# Nanobody design against a DUF2247 protein

The target was a DUF2247 domain-containing protein from Bacillaceae, possibly a single domain of it.

Target: MYFSLEHLKHHKIKVDWKTIYVGIRLDLISYKEISKYAVEYLSNHTECENSLILELAWGAGDPDEDYRKLQMILVELYNDLVEEESSQWDIEKRKWRYGITSHLKEKNKKSPEELLDELCEVYADFGYPEDMEPFIHYMPPSDGYNPLLYSKEENINRLVSFFDEFLQKEKAVVQFEQF

Starting nanobody, numbered sequentially along the chain: EVQLVESGGGLVQAGGSLRLFCAASGFVFEISRMAWLRQAPGKRREWVADIKTEGITRYADSVKDRFTISRDNAKNTVSLQMNSLKPEDTAIYFCARVRPRGGWSPPPTEDDIEYWGQGTQVTVSS

Predicted complex (target, then binder):
Amino acid sequence: MYFSLEHLKHHKIKVDWKTIYVGIRLDLISYKEISKYAVEYLSNHTECENSLILELAWGAGDPDEDYRKLQMILVELYNDLVEEESSQWDIEKRKWRYGITSHLKEKNKKSPEELLDELCEVYADFGYPEDMEPFIHYMPPSDGYNPLLYSKEENINRLVSFFDEFLQKEKAVVQFEQF
Amino acid sequence: EVQLVESGGGLVQAGGSLRLFCAASGFVFEISRMAWLRQAPGKRREWVADIKTEGITRYADSVKDRFTISRDNAKNTVSLQMNSLKPEDTAIYFCARVRPRGGWSPPPTEDDIEYWGQGTQVTVSS
């Protein structure tokens, strides 16, 4: 499944050049999204004369070259390369995780089991974060819950409820951090 | 010119260890998902492990807890530490750059590989 900037915008997540950069670095979006964003940026900044942004908007180049232009744009606009382990890196990474998991919730409204399966893939792709463990269906319960005493449907619904709590927390954090 | 050069293969007894290295050049390594695949005699190439740009790793079930993939973006290298080797691990091991697709994906197959190394032989004797 491909992700795009539209998945973030649909969930009212602020997108800028830092968001694009982290999405590329995490291999979450196609390189075509760089040129698409450059066109959108210029439409909203009609006085922009930045040659790197103009070059990106003019057409898809070599992915490696476009990545290097993106790095230079970060320095020129923000004086910030958004290094791994920086707070800005963590902010952008969380925006992507929230946007992706929110999209999966909507996509799988009628299929809670498929939702949980796809969330296991996100868990792996984001490095097995501890805050996602409560709803990962292959993890043992941490609270003394005994799944053998309940139906399959009851166990699935329990995990989905933990995921819904996760989404509420993520939304609040993303909204706070993007200002 | 893209190059992926594997080293560290060889003959080892069951229960032993080997460390494979892959030196990469000719592409932007820091944005690349890198993988190890292997081909046993008479079999198709199979995925062993991959590592994303941030160092996030995945492993085939057959090697999980025995193999460790790692990367060094400063040196443009990826490595595979192989412990508790079994005769079933005997294969040619290939370093590979996974084709950039965007989004998470199932374990890469041959069709998902953009660049291949020449391979290094690992032989595990019983």

All structures and effects came from comparing computed models of the complex, and none was measured.

## The CDR loops around target Met1 and Arg25 to Ser30

Trial 1 made Glu30→Val/Gly103→Tyr in the starting nanobody, the first reference, and was predicted to be neutral. In CDR1, Val30 still lay against target Tyr67 but gave up the glutamate's hydrogen bonds to Tyr67 and Gln71 and its salt bridge to Arg68. In CDR3, Tyr103 exchanged backbone hydrogen bonds with target Asp27 and Leu28 for one with Met1, and rested against Phe3, Leu28, Val122 and Asp125. Gains and losses may have cancelled, and neither replacement was kept.

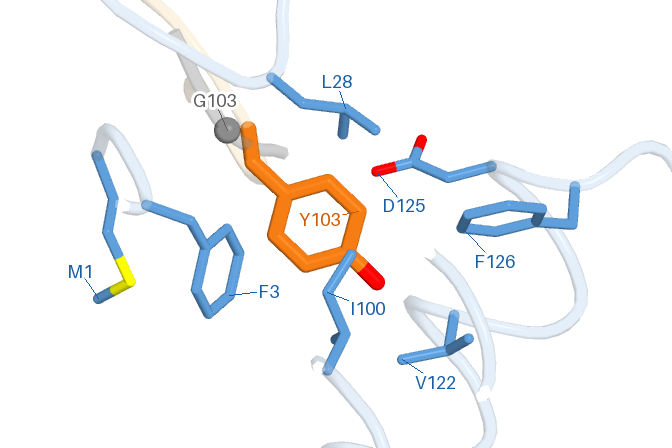
Gly103→Tyr near target Met1, Phe3, Leu28 and Val122, with the old residue gray, the new one orange and the target's blue. The close-ups each come from a single predicted structure, whose polar contacts are dashed; the discussion ignores those that don't recur across predictions.

In trial 2, the predicted effect of Gly102→Arg/Ser105→Pro in CDR3 was strongly negative. Gly102 had skimmed target Met1, Tyr2 and Asp27 to Ser30, while Ser105 had grazed target Asp125. The variant could not be placed reliably. Arginine may have crowded the site or proline strained the loop, but the trial did not separate them.

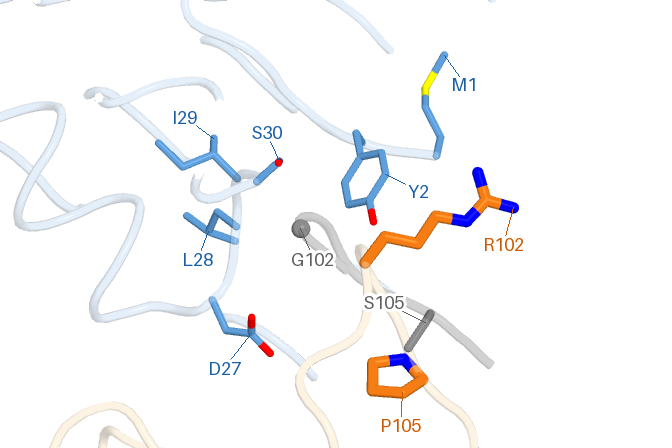
Gly102→Arg/Ser105→Pro with target Met1, Tyr2 and Asp27 to Ser30.

Thr53→Arg in CDR2, trial 3, made the nanobody much less likely to bind, by the model. The threonine had hydrogen-bonded to the backbone of target Arg25, and no dependable arrangement emerged with arginine. A short hydroxyl-bearing side chain probably suited this close approach better than a long, charged one.

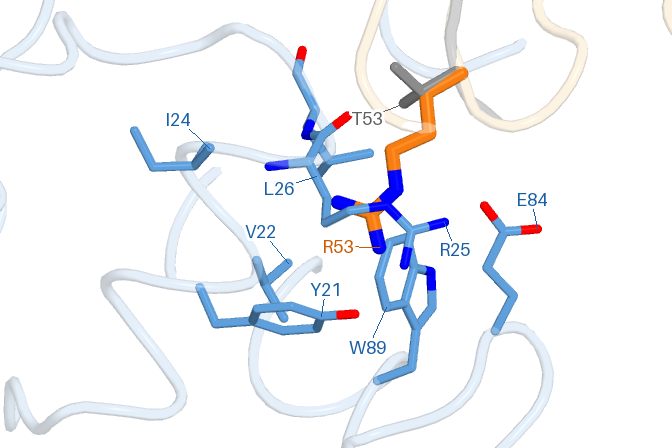
Thr53→Arg, overlaid on the earlier pose, near target Arg25, Leu26 and Trp89.

Trial 4, Trp104→Phe in CDR3, was predicted to be beneficial and became the reference. Tryptophan had occupied a largely nonpolar patch formed by target Met1, Phe3, Ile100, Leu104, Glu121, Val122 and Asp125. Phenylalanine lost target Leu104, reached Leu28 and Phe126, and made a backbone hydrogen bond with Met1. The smaller ring may have let the loop settle while still covering the patch.

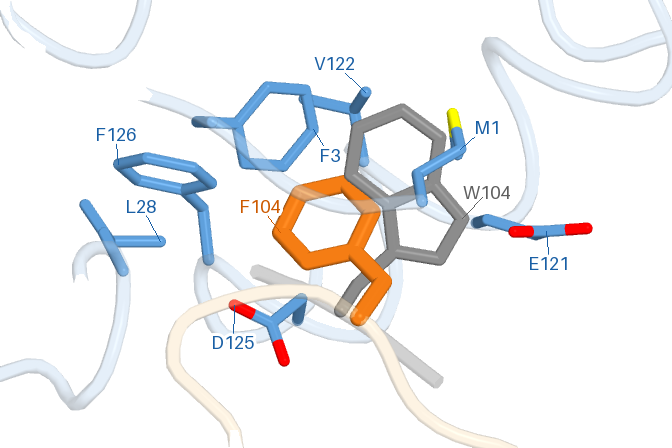
Trp104→Phe among target Met1, Phe3, Leu28, Val122 and Phe126.

Phe27→Arg in CDR1 was predicted to be strongly deleterious in trial 5. Binder Phe27 had only brushed target Asp64, yet the variant had no trustworthy placement. The contacts did not explain this, though the ring may have supported the fold of CDR1.

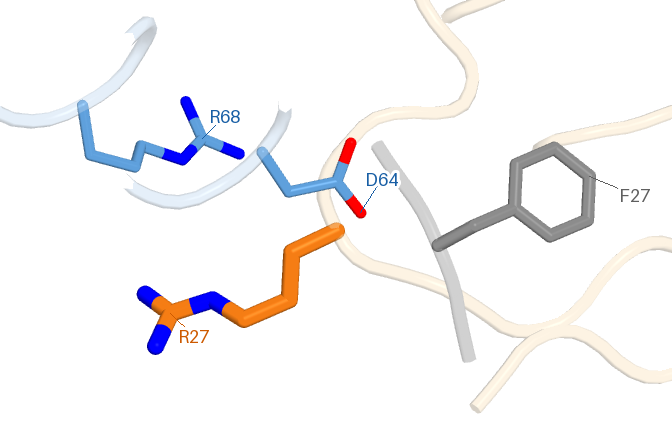
Phe27→Arg, overlaid on the earlier pose, beside target Asp64 and Arg68.

Trial 6 tested Gly102→Met alone, and its predicted effect was strongly negative. The glycine backbone had hydrogen-bonded to target Asp27, whereas methionine left the position of the whole nanobody uncertain. Together with trial 2, this suggested that position 102 had little room for a long side chain, or needed backbone angles that glycine adopts most easily.

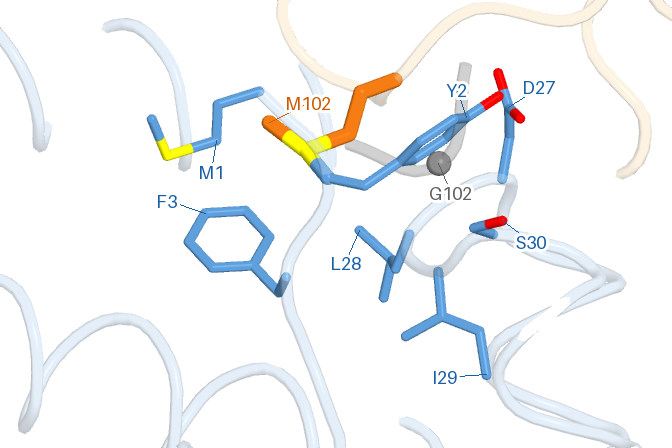
Gly102→Met with target Met1 to Phe3 and Asp27 to Ser30.

## CDR2 and CDR3 near target Trp89 and Asp125

With Glu54→Met in CDR2, trial 7 gave a design more likely to bind, by the model, and it became the reference. Glutamate had touched target Leu26 and formed a salt bridge with Lys93. Methionine gave up that bridge, stayed against Leu26, and added target Glu84 and Trp89. A flexible nonpolar chain plausibly suited the leucine and tryptophan, while removing a negative charge near Glu84.

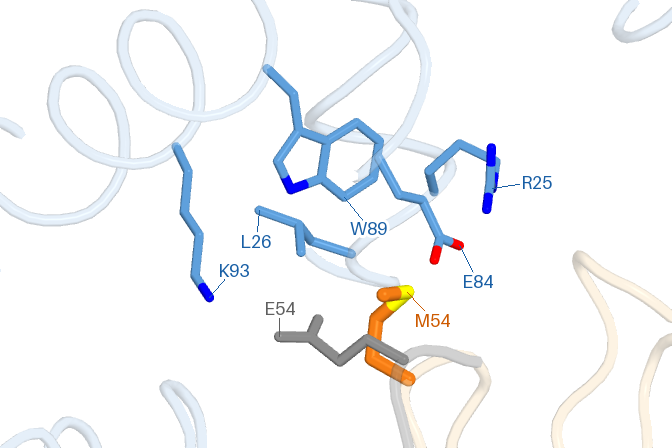
Glu54→Met near target Leu26, Glu84, Trp89 and Lys93.

Trial 8 combined Gly103→Ser/Phe104→Leu and was predicted to be deleterious. Ser103 kept the backbone hydrogen bond with target Asp27 and lost the one with Leu28, although it touched Leu28 and Asp125. Leu104 retained target Phe3 and Glu121 but let go of Met1, Val122 and Asp125. Poorer coverage without the aromatic ring was a likely cause, but serine may have contributed.

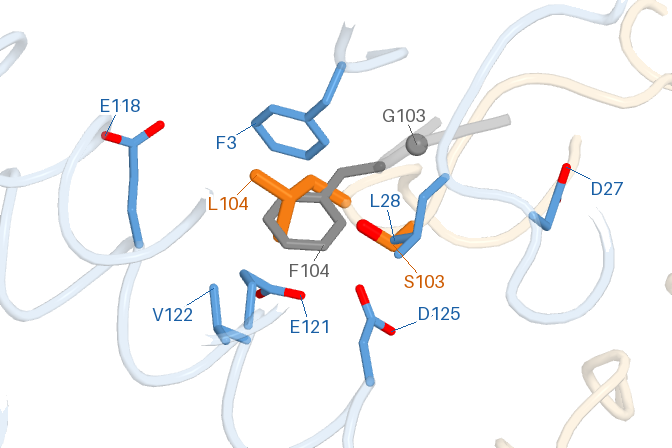
Gly103→Ser/Phe104→Leu with target Phe3, Asp27, Leu28, Glu121 and Asp125.

The predicted effect of Lys52→Arg/Glu114→Gln in trial 9 was positive, and both replacements entered the reference. In CDR2, Lys52 had touched target Asp27 and formed a salt bridge with Asp125. Arginine bridged to both aspartates and hydrogen-bonded to the Asp27 backbone, as its broad guanidinium group allows. Binder position 114 in CDR3 had no lasting contact before or after. Arginine offered the more visible explanation, but its share was not isolated.

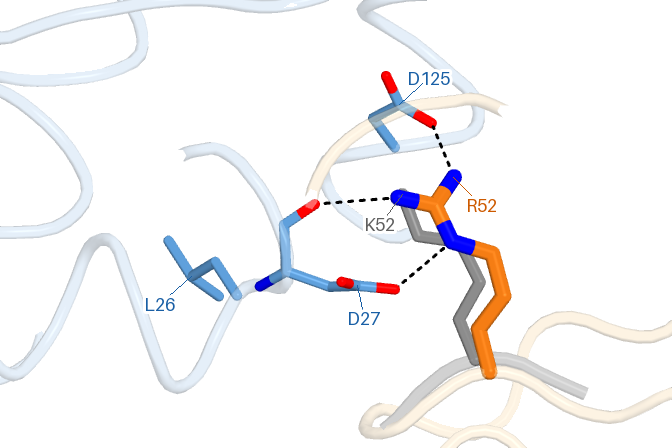
Lys52→Arg beside target Leu26, Asp27 and Asp125.

## The target surface at Asp64 and Tyr67

Trial 10 introduced Ile31→Arg/Arg97→Ser, which was predicted to be strongly deleterious. Ile31 in CDR1 had nestled against target Tyr31 and Tyr67, and Arg97 in CDR3 had formed a salt bridge with target Asp64. The model could not settle on a complex for the variant. Either a bulky charge at the tyrosines or the loss of the bridge could have been responsible.

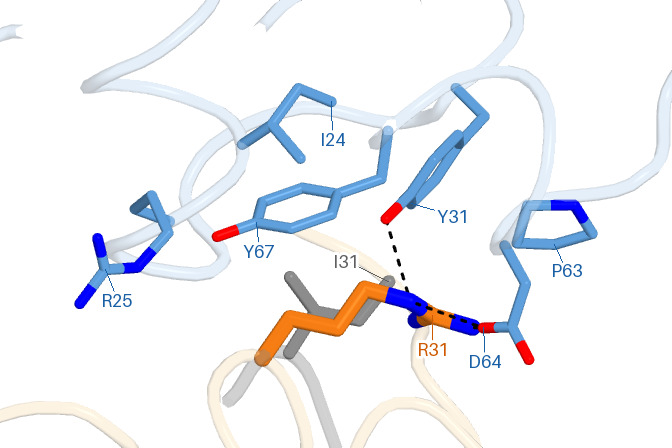
Ile31→Arg near target Ile24, Tyr31, Asp64 and Tyr67.

## The loops facing target Asp27 and Asp125

Arg52→Gly, trial 11, was predicted to be neutral, so the reference kept arginine. Glycine lost the salt bridges to target Asp27 and Asp125 and the hydrogen bond to the Asp27 backbone. Elsewhere, binder Val28 regained a backbone hydrogen bond to target Asp64. The arginine contacts apparently brought little net benefit, perhaps because pairing charges requires stripping water from them.

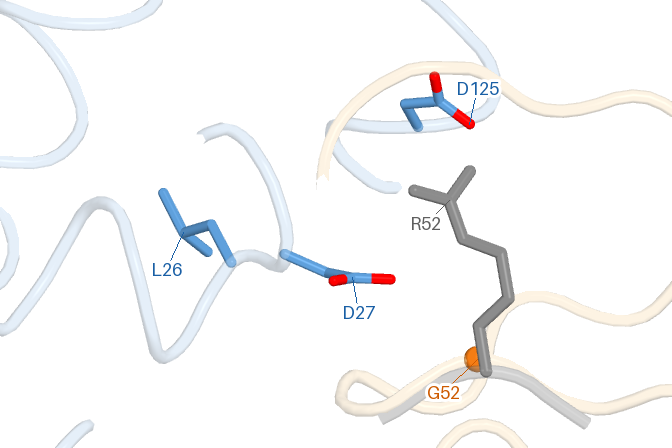
Arg52→Gly beside target Leu26, Asp27 and Asp125.

In trial 12, Ile56→Thr in CDR2 had a positive predicted effect and was carried forward. Isoleucine had simply leaned on target Asp125. Threonine kept that contact, touched target Ala124 and hydrogen-bonded to its backbone, while the bond from binder Val28 to target Asp64 returned here too. A small polar side chain seemed a better match for this spot beside an acidic residue.

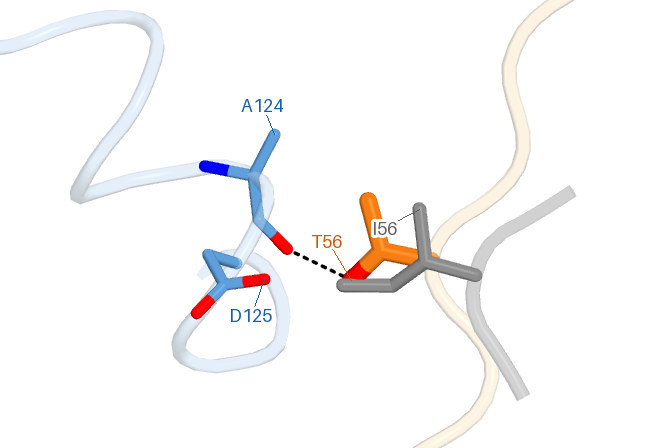
Ile56→Thr with target Ala124 and Asp125.

Trial 13, Arg33→Gln/Arg99→Ile, was predicted to be beneficial, and the pair joined the reference. Position 33 in CDR1 only grazed target Asp27 in either form, and position 99 in CDR3 made no persistent contact in either. Binder Ile31 and Pro100 lost touch with target Tyr31. These contacts did not account for the improvement, and neither replacement could be credited alone.

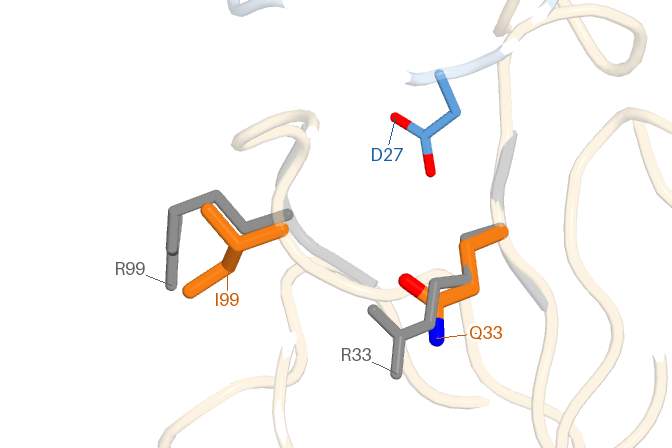
Arg33→Gln/Arg99→Ile with target Asp27.

After Arg52→Val in trial 14, the nanobody was much less likely to bind, by the model. Valine scarcely reached target Asp27, losing the salt bridges to Asp27 and Asp125 and the hydrogen bonds to the Leu26 and Asp27 backbone. Binder Thr53 also lost contact with target Asp27, and binder Thr56 its hydrogen bond to target Asp125. Since glycine had been tolerated, albeit in an earlier reference, lost charge alone was an unlikely cause. The branched valine may instead have disturbed CDR2.

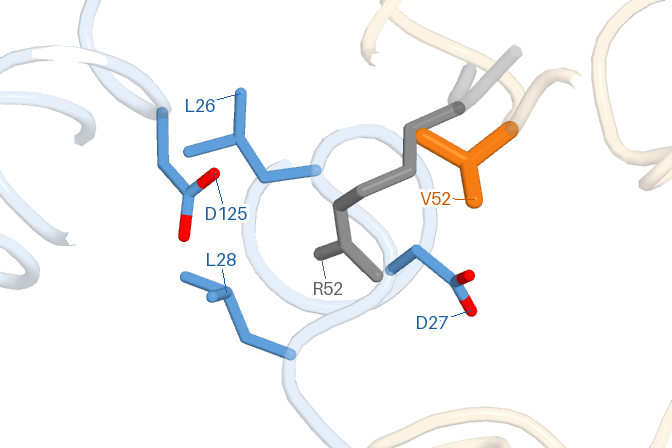
Arg52→Val near target Leu26, Asp27, Leu28 and Asp125.

For Ile31→Val/Gly103→Gln in trial 15, the predicted effect was strongly negative. Val31 stayed on target Tyr67 but traded Ile24 for Arg25. Gln103 kept the backbone hydrogen bond with target Asp27, lost the one with Leu28, bonded to the Leu26 backbone and pressed against Leu28 and Asp125. Binder Arg52 meanwhile lost its bonds to the backbone of target Leu26 and Asp27. Glutamine may have competed with it, though an effect of Val31 could not be excluded.

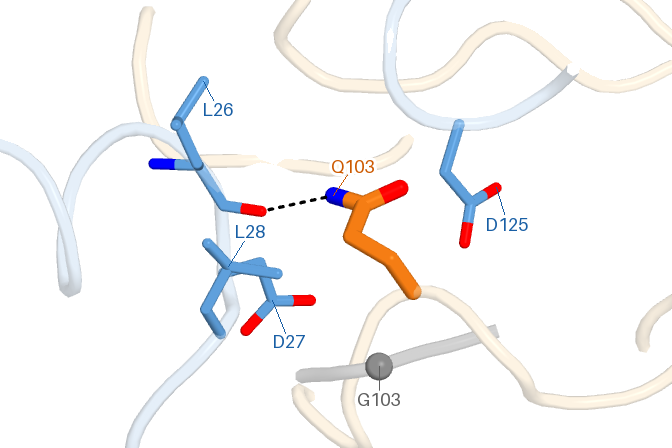
Gly103→Gln near target Leu26 to Leu28 and Asp125, with the earlier binder overlaid on the new pose.

## The interface as a whole

The best design was the reference from trial 13, carrying Arg33→Gln/Lys52→Arg/Glu54→Met/Ile56→Thr/Arg99→Ile/Trp104→Phe/Glu114→Gln. By the model, it was far more likely to bind than the starting nanobody, and its interface was predicted with confidence.

Final nanobody: EVQLVESGGGLVQAGGSLRLFCAASGFVFEISQMAWLRQAPGKRREWVADIRTMGTTRYADSVKDRFTISRDNAKNTVSLQMNSLKPEDTAIYFCARVIPRGGFSPPPTEDDIQYWGQGTQVTVSS

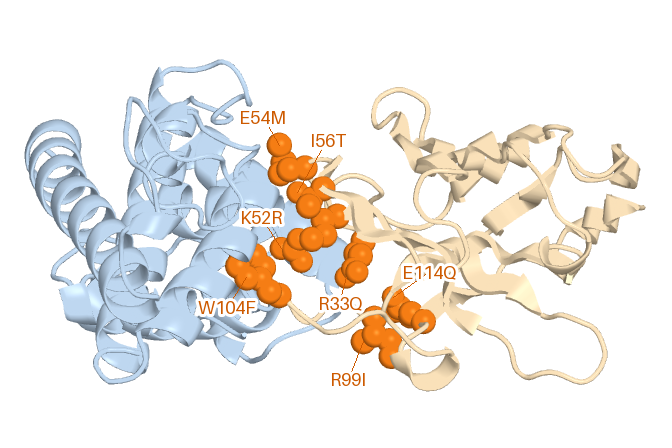
The final complex, with the target pale blue, the binder pale orange and side chains differing from the start as orange spheres.

The predictions favored phenylalanine at binder position 104, against target Met1, Phe3, Leu28 and Val122. In CDR2 they favored nonpolar Met54 against target Leu26 and Trp89, and small hydroxyl-bearing Thr53 and Thr56 bonded to the target backbone at Arg25 and Ala124. Binder Arg52 paired with target Asp27 and Asp125, although glycine did about as well. Binder Val28, Glu30 and Ile31 covered target Tyr67, and binder Arg97 paired with target Asp64, but none of these was tested alone.

The predictions also favored keeping glycine at binder position 102. Glycine was the safest choice at 103, where it paired with the target backbone, although tyrosine was tolerated in one combination. They argued against long side chains at binder position 102, arginine at 27 or 53 and valine at 52, and against the pairs Gly103→Ser/Phe104→Leu, Ile31→Arg/Arg97→Ser and Ile31→Val/Gly103→Gln.